# Refining an antibody against a MarR family regulator

The target is a MarR family transcriptional regulator from Halobacteriales, or possibly one domain of it. The site combines helices and loops near its N-terminus with a stretch near its C-terminus.

Target sequence: MSANSKRSDWDSVESLDWMLSVDDRLLTYFGKHGPGLCPEAAGMLGLHVSFAEKRCETLCDHGFLRKCNTRYHLTDIGQQYLDTDE

Starting antibody Fv: VH: QVQLQESGPGLVKPSETLSVTCTVSGGSVDVPYAFWGWIRQPPGKGLEWIGSIYHRGKTHYNPSLKSRVTISVDTSKNQFSLKLSSVTAADTAVYYCARGEKLLNSAGIIDLTKWLQHWGQGTLVTVSS VL: DIQMTQSPSTLSASVGDSVTITCRASQSIDDDLAWYQQKPGKAPKLLIYKASTLQSGVPSRFSGSGSGTEFTLTISSLQPDDFATYYCQQTDSSLLTFGQGTKLEIK

Co-folded model of the target and the binder:
């Protein structure tokens, strides 16, 4: 099911070709567990913390996560990403 | 640029299993923004979707074929494959692999595209004794 | 199950003509429709998605319109390269379905 959007919203589209497989795992983690610390996500996923931090910041740069204090929150875009596969 | 190439057996006997493999080059089969589909076209006929597989392994199959179809991914070979069991002459077709991808629009809405941006060249599989 | 019906099945036209191909869905699919072009011996090529959005690299003489259950593909100022078979596809359901095709032939 697509969200409510206008036809003109599709005149300009963005590819997600910057995404790595690990980004899907991080988004899935925050979807399941709610807002959290990146080291906690890294530990649960078996990732090096420094690598996970780089990916979490990249996800923030693209608007999939939002960092509030030290915790990462899914944005509406991040939640839509998760919903499109299920 | 992502390129898709089908490899199939050419000829399969009735009642056996048809197996076609799609090799992905210029990109990875293991990317979270893509899904992978199989479509077939009997000679002189229209397109029929067989099924699709998503990054997390979720599959969707054409209900008319579902009992006979398996789609799988082999990330080590950068391939995804179709198996269709118990074939008959009706399964003679050109088999295409294809890729669709998620897109983000200007309003910040992501749609899981079910349209197919990249297609292989197709491979003919004939079911005959 | 969403059925897609194209009309006409065959269409004859000359270079320079404008033509319209129609696709109907058995239930509302909002604007979730794609159009493909297929030339003999070749794979289909995506032309339009979301009913009216041109895929990158597709000439502007191709246009799509419609929503709900009725959709059109219009090709203005036909070129020799445009004589092909055209398919619509609904993209509303994860169970993909194509129209039966419209063959555009040179008159």
């Amino acid at each position: 099911m697509s969200a409510n959007s206008k036809r003109s919203d599709w005149d300009s589209v963005e590819s997600l070709d910057w995404m790595l497989s690990v980004d899907d795992r991080l988004l899935t983690y925050f979807g399941k567990h709610g807002p959290g610390l990146c080291p906690e996500a890294a530990g649960m996923l078996g990732l090096h913390v420094s690598f996970a931090e780089k990916r979490c910041e990249t996800l923030c740069d693209h608007g999939f996560l939002r960092k509030c204090n030290t915790r990462y929150h899914l944005t509406d875009i991040g939640q839509q990403y998760l919903d499109t596969d299920e | 640029q992502v390129q898709l190439q089908e490899s199939g057996p050419g000829l399969v006997k009735p009642s056996e299993t048809l197996s076609v493999t799609c090799t992905v080059s210029g990109g990875s089969v293991d990317v979270p923004y893509a899904f992978w589909g199989w479509i077939r076209q009997p000679p002189g006929k229209g397109l029929e979707w067989i099924g699709s597989i998503y990054h997390r392994g979720k599959t969707h199959y054409n209900p008319s074929l579902k009992s006979r179809v398996t789609i799988s991914v082999d990330t080590s070979k950068n391939q995804f494959s179709l198996k269709l069991s118990s074939v008959t002459a009706a399964d003679t077709a050109v088999y295409y692999c294809a890729r669709g991808e998620k897109l983000l629009n200007s309003a910040g809405i992501i749609d899981l595209t079910k349209w197919l941006q990249h297609w292989g060249q197709g491979t003919l599989v004939t079911v005959s004794s | 199950d969403i059925q897609m019906t194209q009309s006409p099945s065959t269409l004859s036209a000359s270079v320079g003509d404008s033509v319209t191909i129609t696709c109907r869905a058995s239930q509302s699919i909002d604007d979730d429709l794609a159009w493909y072009q297929q030339k003999p011996g070749k794979a289909p090529k995506l032309l339009i998605y979301k009913a009216s959005t041109l895929q990158s690299g597709v000439p502007s003489r191709f246009s799509g319109s419609g929503s709900g259950t009725e959709f059109t593909l219009t090709i203005s100022s036909l070129q020799p390269d445009d004589f092909a078979t055209y398919y619509c596809q609904q993209t509303d359901s994860s169970l993909l379905t194509f129209g039966q095709g419209t063959k555009l032939e040179i008159k």

All structures and binding effects here are computed, not measured. Each round makes one or more swaps in the reference, the best design so far. Numbering is sequential along each chain. Antibody residues are labelled heavy-chain or light-chain; all others belong to the target.

## Round 1: Heavy-chain Y33H

Heavy-chain Tyr33, in CDR-H1, rests against Leu16 and Asp17. When introduced into this binder, Y33H has essentially no predicted effect on binding. Histidine keeps those contacts and hydrogen-bonds to the Leu16 backbone, while contacts with Thr84 and Glu86 lapse elsewhere. The reference stands.

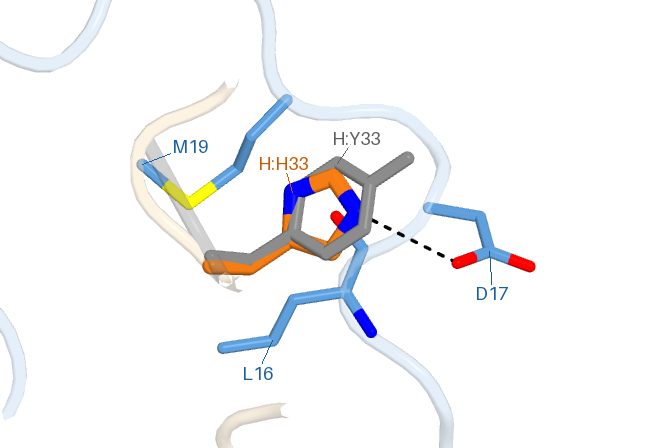
Heavy-chain Y33H near Leu16, Asp17 and Met19, with the old side chain gray, the new one orange and target residues blue. In every panel, a dashed line is a polar contact in that particular model; a bond that most other predictions lack is treated as absent in the text.

## Round 2: Heavy-chain I110W + D111R

In CDR-H3, heavy-chain Ile110 nestles against Phe64, Ile77 and Tyr81, its backbone bonding to Gln80; heavy-chain Asp111 touches Trp10. Were the binder to take on I110W + D111R, the predicted result would be weaker binding. Arginine gains a salt bridge with Asp9, but tryptophan loses Phe64, Ile77 and the Gln80 bond. Excess bulk may be responsible, though neither swap is tested alone.

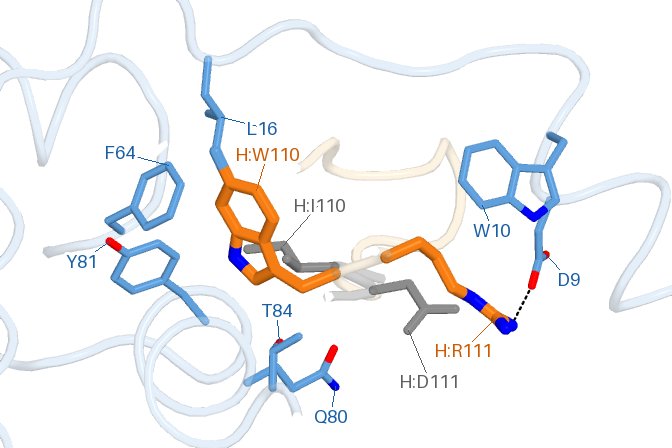
Heavy-chain I110W + D111R with Asp9, Trp10, Phe64, Gln80 and Tyr81.

## Round 3: Heavy-chain D111E

Heavy-chain Asp111 lies against Trp10. The forecast for D111E on the target: probable improvement, making it the new reference. Glutamate keeps the charge and the Trp10 contact, while heavy-chain Leu103 now meets Trp10 too. The extra methylene may let the loop settle better, but the contacts give no clear explanation.

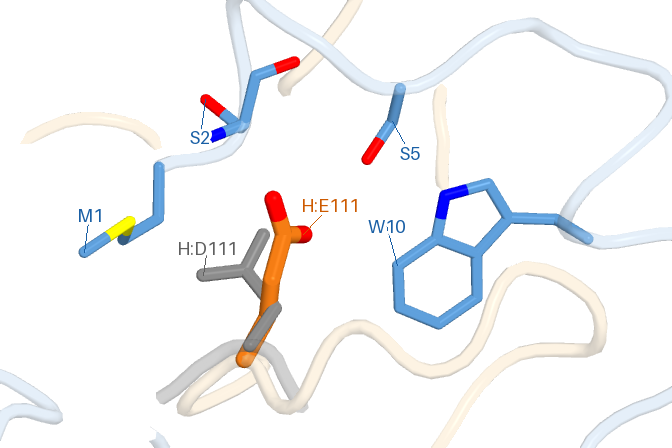
Heavy-chain D111E beside Ser2, Ser5 and Trp10.

## Round 4: Heavy-chain R56K

Heavy-chain Arg56, in CDR-H2, forms a salt bridge with Asp24. In this binder, R56K is predicted to impair binding. Lysine makes no lasting contact, suggesting that charge alone cannot replace arginine's reach and broad hydrogen-bonding tip. Arginine stays.

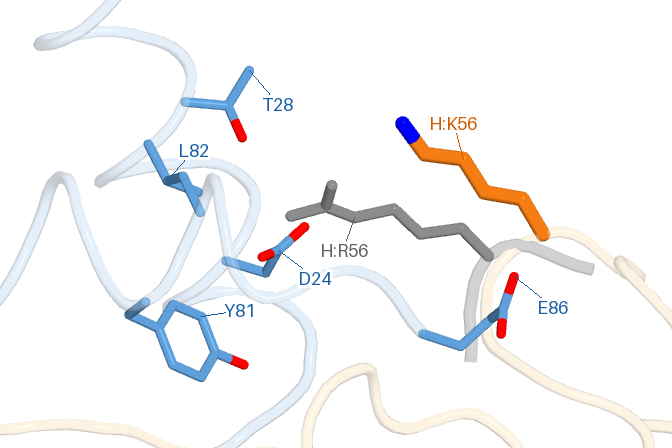
Heavy-chain R56K with Asp24, Tyr81 and Glu86.

## Round 5: Heavy-chain P32N

Heavy-chain Pro32 sits against Met19, Leu20, Ser21 and Asp24. Were the binder to adopt P32N, the expected result would be stronger binding. The asparagine backbone bonds to Asp24 and its side chain to the Tyr81 backbone, and heavy-chain Tyr33 also engages Tyr81. Proline lacks both a backbone NH and a polar side chain, which plausibly explains the gain despite the loss of heavy-chain Arg56's bridge to Asp24. This becomes the reference.

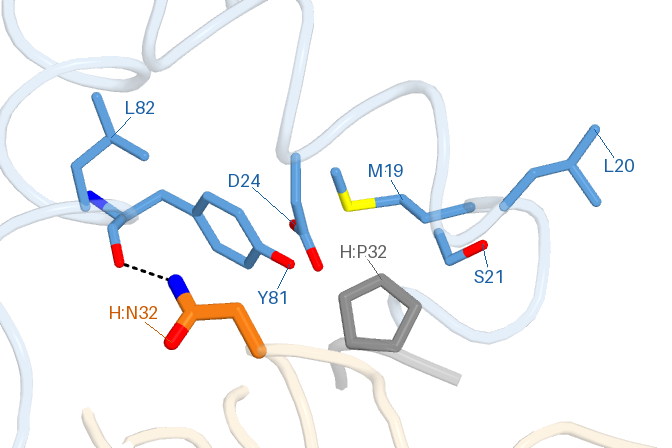
Heavy-chain P32N among Met19, Leu20, Ser21, Asp24 and Tyr81.

## Round 6: Heavy-chain Y33I

Heavy-chain Tyr33 now touches Leu16, Asp17, Met19 and Tyr81, with a backbone bond to Tyr81. Y33I on the target: probable impairment of modelled binding. Isoleucine keeps the hydrophobic neighbours but loses Asp17 and that bond. A flat ring may fit here better than a branched side chain.

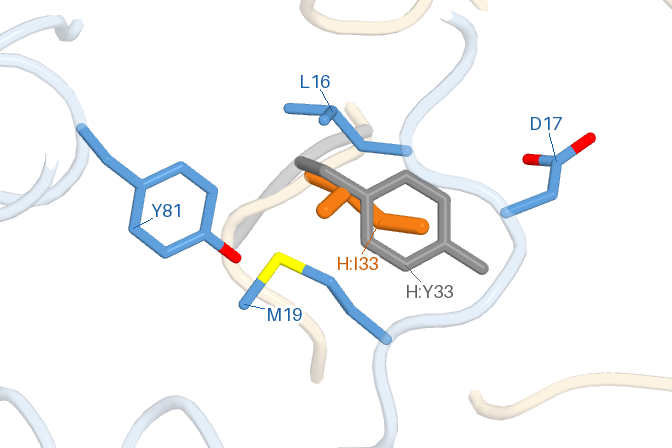
Heavy-chain Y33I with Leu16, Asp17, Met19 and Tyr81.

## Round 7: Heavy-chain N105W

Heavy-chain Asn105, in CDR-H3, lies against Asp9 and Trp10. Once introduced, N105W severely impairs predicted binding. No reliable binding mode emerges, so the new contacts cannot be read. The large indole may simply not fit.

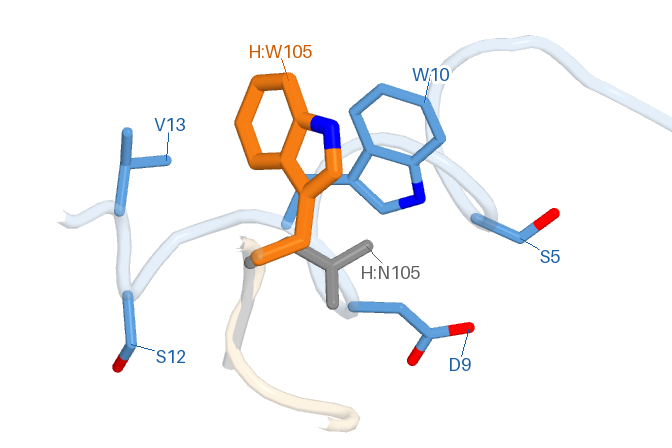
Heavy-chain N105W near Ser5, Asp9 and Trp10.

## Round 8: Heavy-chain Y33H + A107G

Heavy-chain Tyr33 retains its contacts around Leu16 and Tyr81, and heavy-chain Ala107 touches Asp9. With Y33H + A107G, the predicted result is better binding, and both enter the reference. Histidine keeps the backbone bond to Tyr81 and adds a bond to the Leu16 backbone. Glycine only grazes Asp9, and heavy-chain Glu111 gains a bond to Ser5. Y33H was neutral in an earlier background, but neither swap is isolated in this one.

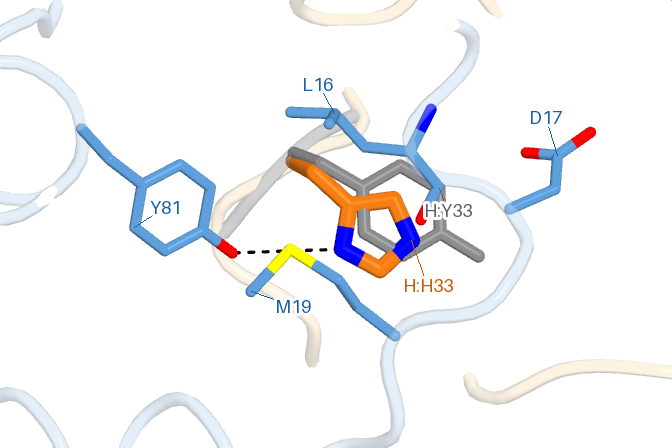
Heavy-chain Y33H with Leu16, Asp17, Met19 and Tyr81.

## Round 9: Heavy-chain I110L

Heavy-chain Ile110 fits against Phe64, Ile77, Gln80 and Tyr81. The forecast for I110L: probable loss of affinity. Leucine preserves the Gln80 backbone bond but loses Ile77. Since these side chains are isomers, the position of the branch seems to matter.

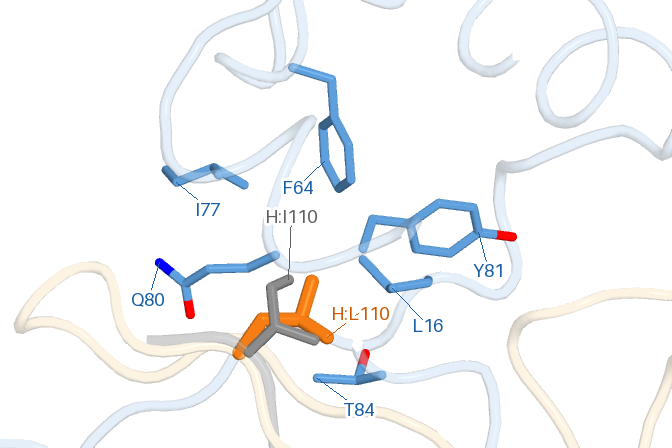
Heavy-chain I110L among Phe64, Ile77, Gln80 and Tyr81.

## Round 10: Heavy-chain G107D + G108Y

Heavy-chain Gly107 brushes Asp9, and the backbone of heavy-chain Gly108 bonds to Gln80. Introduced together, G107D + G108Y weaken predicted binding. Tyrosine keeps that bond and reaches Ile77, but aspartate puts negative charge beside Asp9, and heavy-chain Ser106 loses its backbone pairing with Ser12. Repulsion, lost glycine flexibility or both could be responsible.

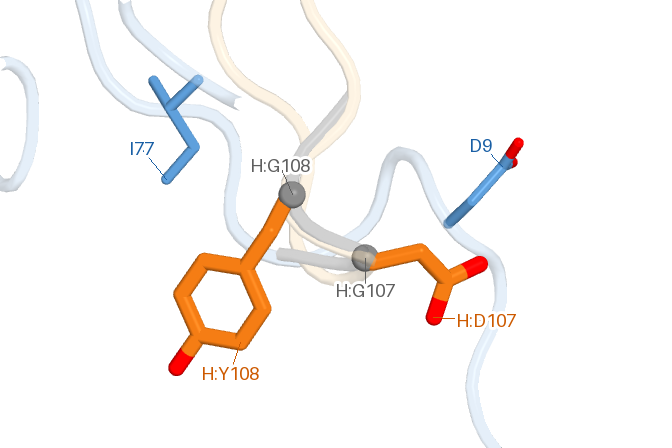
Heavy-chain G107D + G108Y beside Asp9 and Ile77.

## Round 11: Light-chain D92K

Light-chain Asp92, in CDR-L3, has no persistent target contact. Were the binder to take on D92K, the expected result would be no real change in binding. Lysine also makes no contact, so the reversed charge is probably too distant to matter. The swap is not kept.

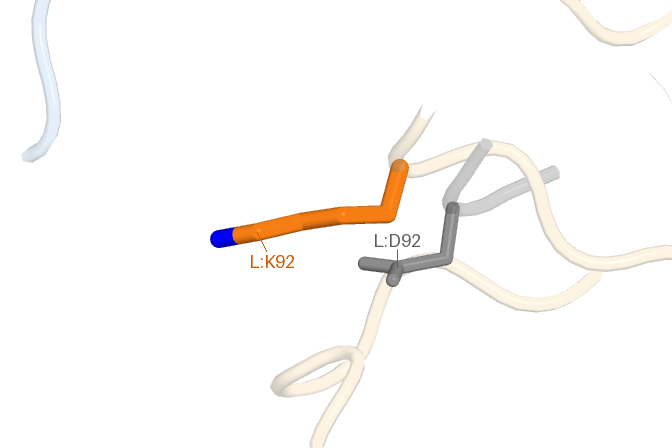
Light-chain D92K, with no target residue close enough to draw.

## Round 12: Heavy-chain N32P + light-chain D92K

Heavy-chain Asn32 bonds to Asp24 and Tyr81, while light-chain Asp92 stays clear of the target. The forecast for N32P + D92K: probable severe impairment. Proline returns to its original contacts, and heavy-chain His33 loses its bond to Tyr81. Because D92K alone is neutral, proline is the likely cause; the restored bridge from heavy-chain Arg56 to Asp24 does not compensate.

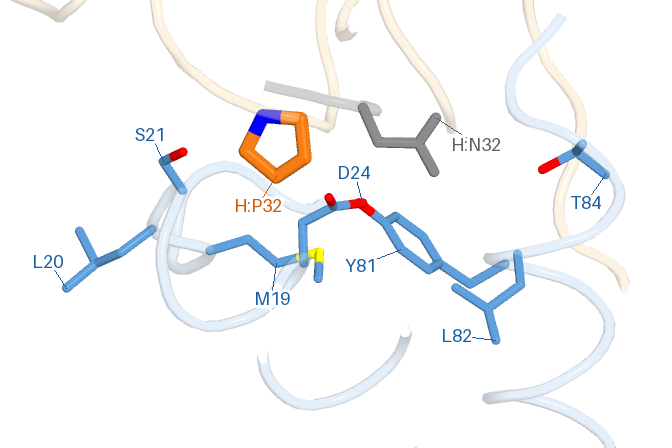
Heavy-chain N32P with Met19, Leu20, Ser21, Asp24 and Tyr81.

## Round 13: Heavy-chain E101S

Heavy-chain Glu101, in CDR-H3, sits near the similarly charged Asp17. In this binder, E101S leaves predicted binding about the same. Serine removes the like-charge pairing but makes no contact of its own, suggesting that the repulsion costs little. The reference stands.

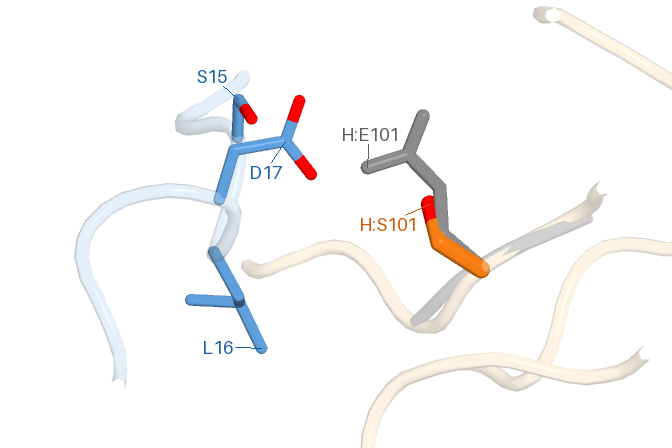
Heavy-chain E101S near Ser15, Leu16 and Asp17.

## Round 14: Light-chain D30E

Light-chain Asp30, in CDR-L1, has no stable partner on the target. With D30E, the modelled result is little change in binding. Glutamate finds no partner either, apparently remaining outside the interface, and is not retained.

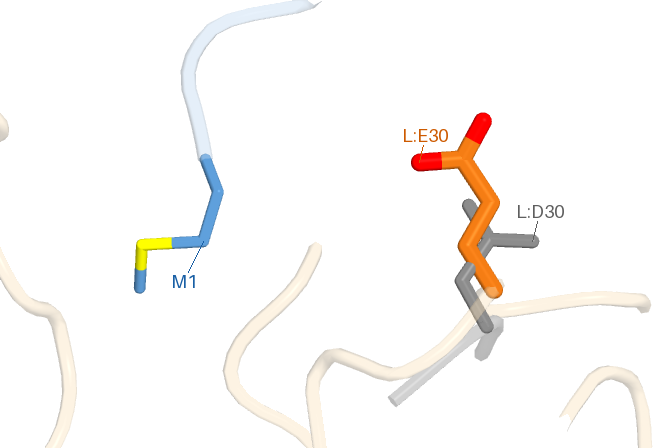
Light-chain D30E near Met1.

## Round 15: Heavy-chain E101D

Heavy-chain Glu101 still faces Asp17. The prediction for E101D on the target: probably a wash. The shorter acid remains close to Asp17. With serine also neutral, this position appears tolerant, and glutamate stays.

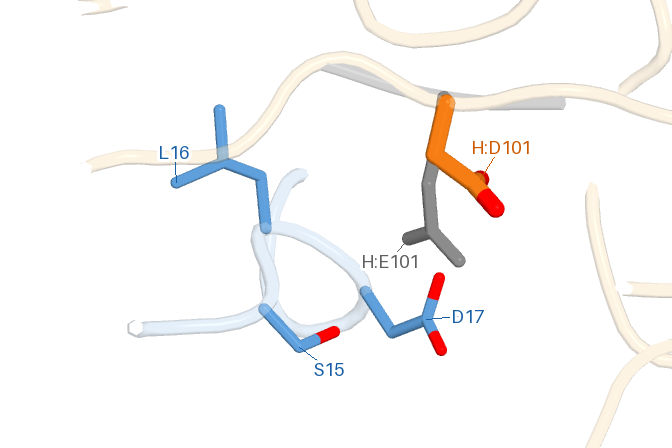
Heavy-chain E101D near Ser15, Leu16 and Asp17.

## Round 16: Heavy-chain W115P + light-chain D31G

Heavy-chain Trp115 leans on Trp10, and light-chain Asp31 forms a salt bridge with Arg7. When introduced, W115P + D31G greatly impair predicted binding. Neither replacement holds the target, and other bonds to Ser5 and Arg7 disappear. The grip on the N-terminal segment seems to loosen, though the swaps' shares cannot be separated.

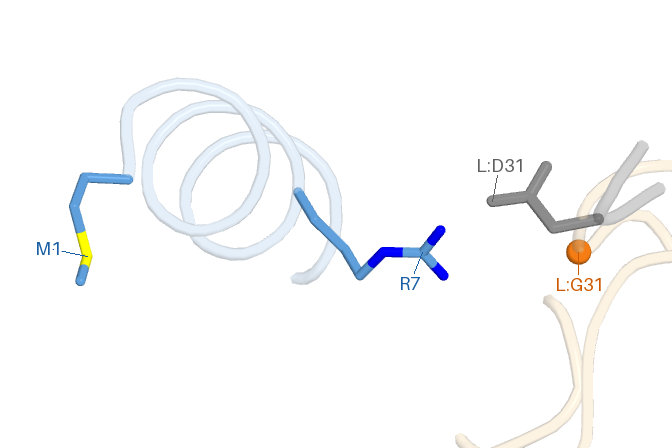
Light-chain D31G with Met1 and Arg7.

## Round 17: Light-chain S94N

Light-chain Ser94, in CDR-L3, just skims Glu86. Were the binder to adopt S94N, the expected result would be much the same binding. Asparagine bonds to the Glu86 backbone, but a bond to the potentially mobile last residue may be worth little. The reference is unchanged.

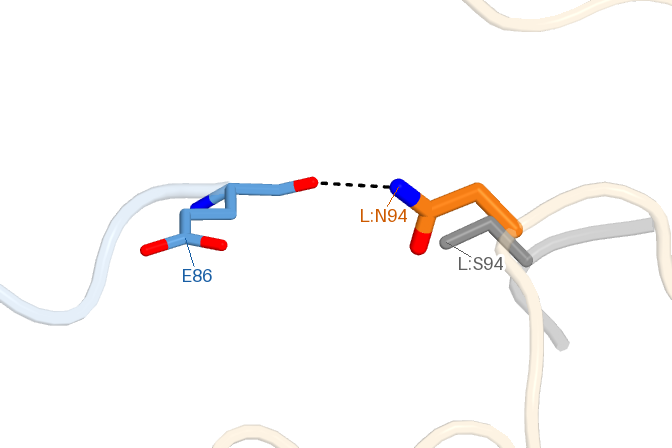
Light-chain S94N beside Glu86.

## Round 18: Heavy-chain V31P

Heavy-chain Val31, in CDR-H1, rests on Ser21. The forecast for V31P: probable large loss of binding. Proline loses that contact, and heavy-chain Asn32 loses its bonds to Asp24 and Tyr81. The rigid ring likely forces the loop into a less suitable shape.

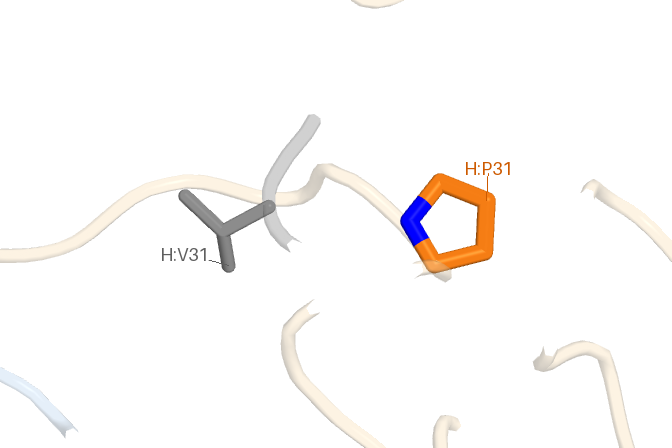
Heavy-chain V31P, with the old binder laid onto the new pose and no target residue close enough to draw.

## The final design

The best design is the reference from round 8, carrying heavy-chain P32N + Y33H + A107G + D111E. Its interface is modelled with confidence, and its predicted binding is far better than that of the starting antibody.

Final sequence: VH: QVQLQESGPGLVKPSETLSVTCTVSGGSVDVNHAFWGWIRQPPGKGLEWIGSIYHRGKTHYNPSLKSRVTISVDTSKNQFSLKLSSVTAADTAVYYCARGEKLLNSGGIIELTKWLQHWGQGTLVTVSS VL: DIQMTQSPSTLSASVGDSVTITCRASQSIDDDLAWYQQKPGKAPKLLIYKASTLQSGVPSRFSGSGSGTEFTLTISSLQPDDFATYYCQQTDSSLLTFGQGTKLEIK

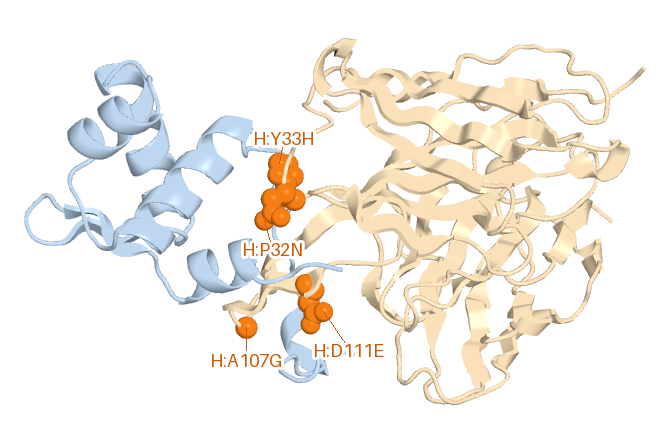
The final complex, with the target pale blue, the binder pale orange and side chains that differ from the start as orange spheres.

## What this target wants

In CDR-H1, the predictions favor heavy-chain Val31 against Ser21, a hydrogen-bonding asparagine at 32 for Asp24 and Tyr81, and a ring at 33 against Leu16, Met19 and Tyr81. At heavy-chain 56, arginine is preferred to lysine where tested; it finally pairs with Asp85.

In CDR-H3, they favor the branched heavy-chain Ile110 against Phe64, Ile77 and Tyr81, and glutamate at 111, which ends up bonding to Ser2 and Ser5. Heavy-chain positions 105 to 108 are compact in the best design, and the backbones of heavy-chain Leu104 and Ser106 pair with Glu14, Asp9 and Ser12. Heavy-chain Trp115 on Trp10 and light-chain Asp31 on Arg7 appear worth preserving, although they are tested only together.

The predictions disfavor proline at heavy-chain 31 or 32, bulk at 105 and even a modest change of shape at 110, and they suggest caution with an acid beside Asp9. The swaps tried at heavy-chain 101 and light-chain 30, 92 and 94 offer no predicted gain.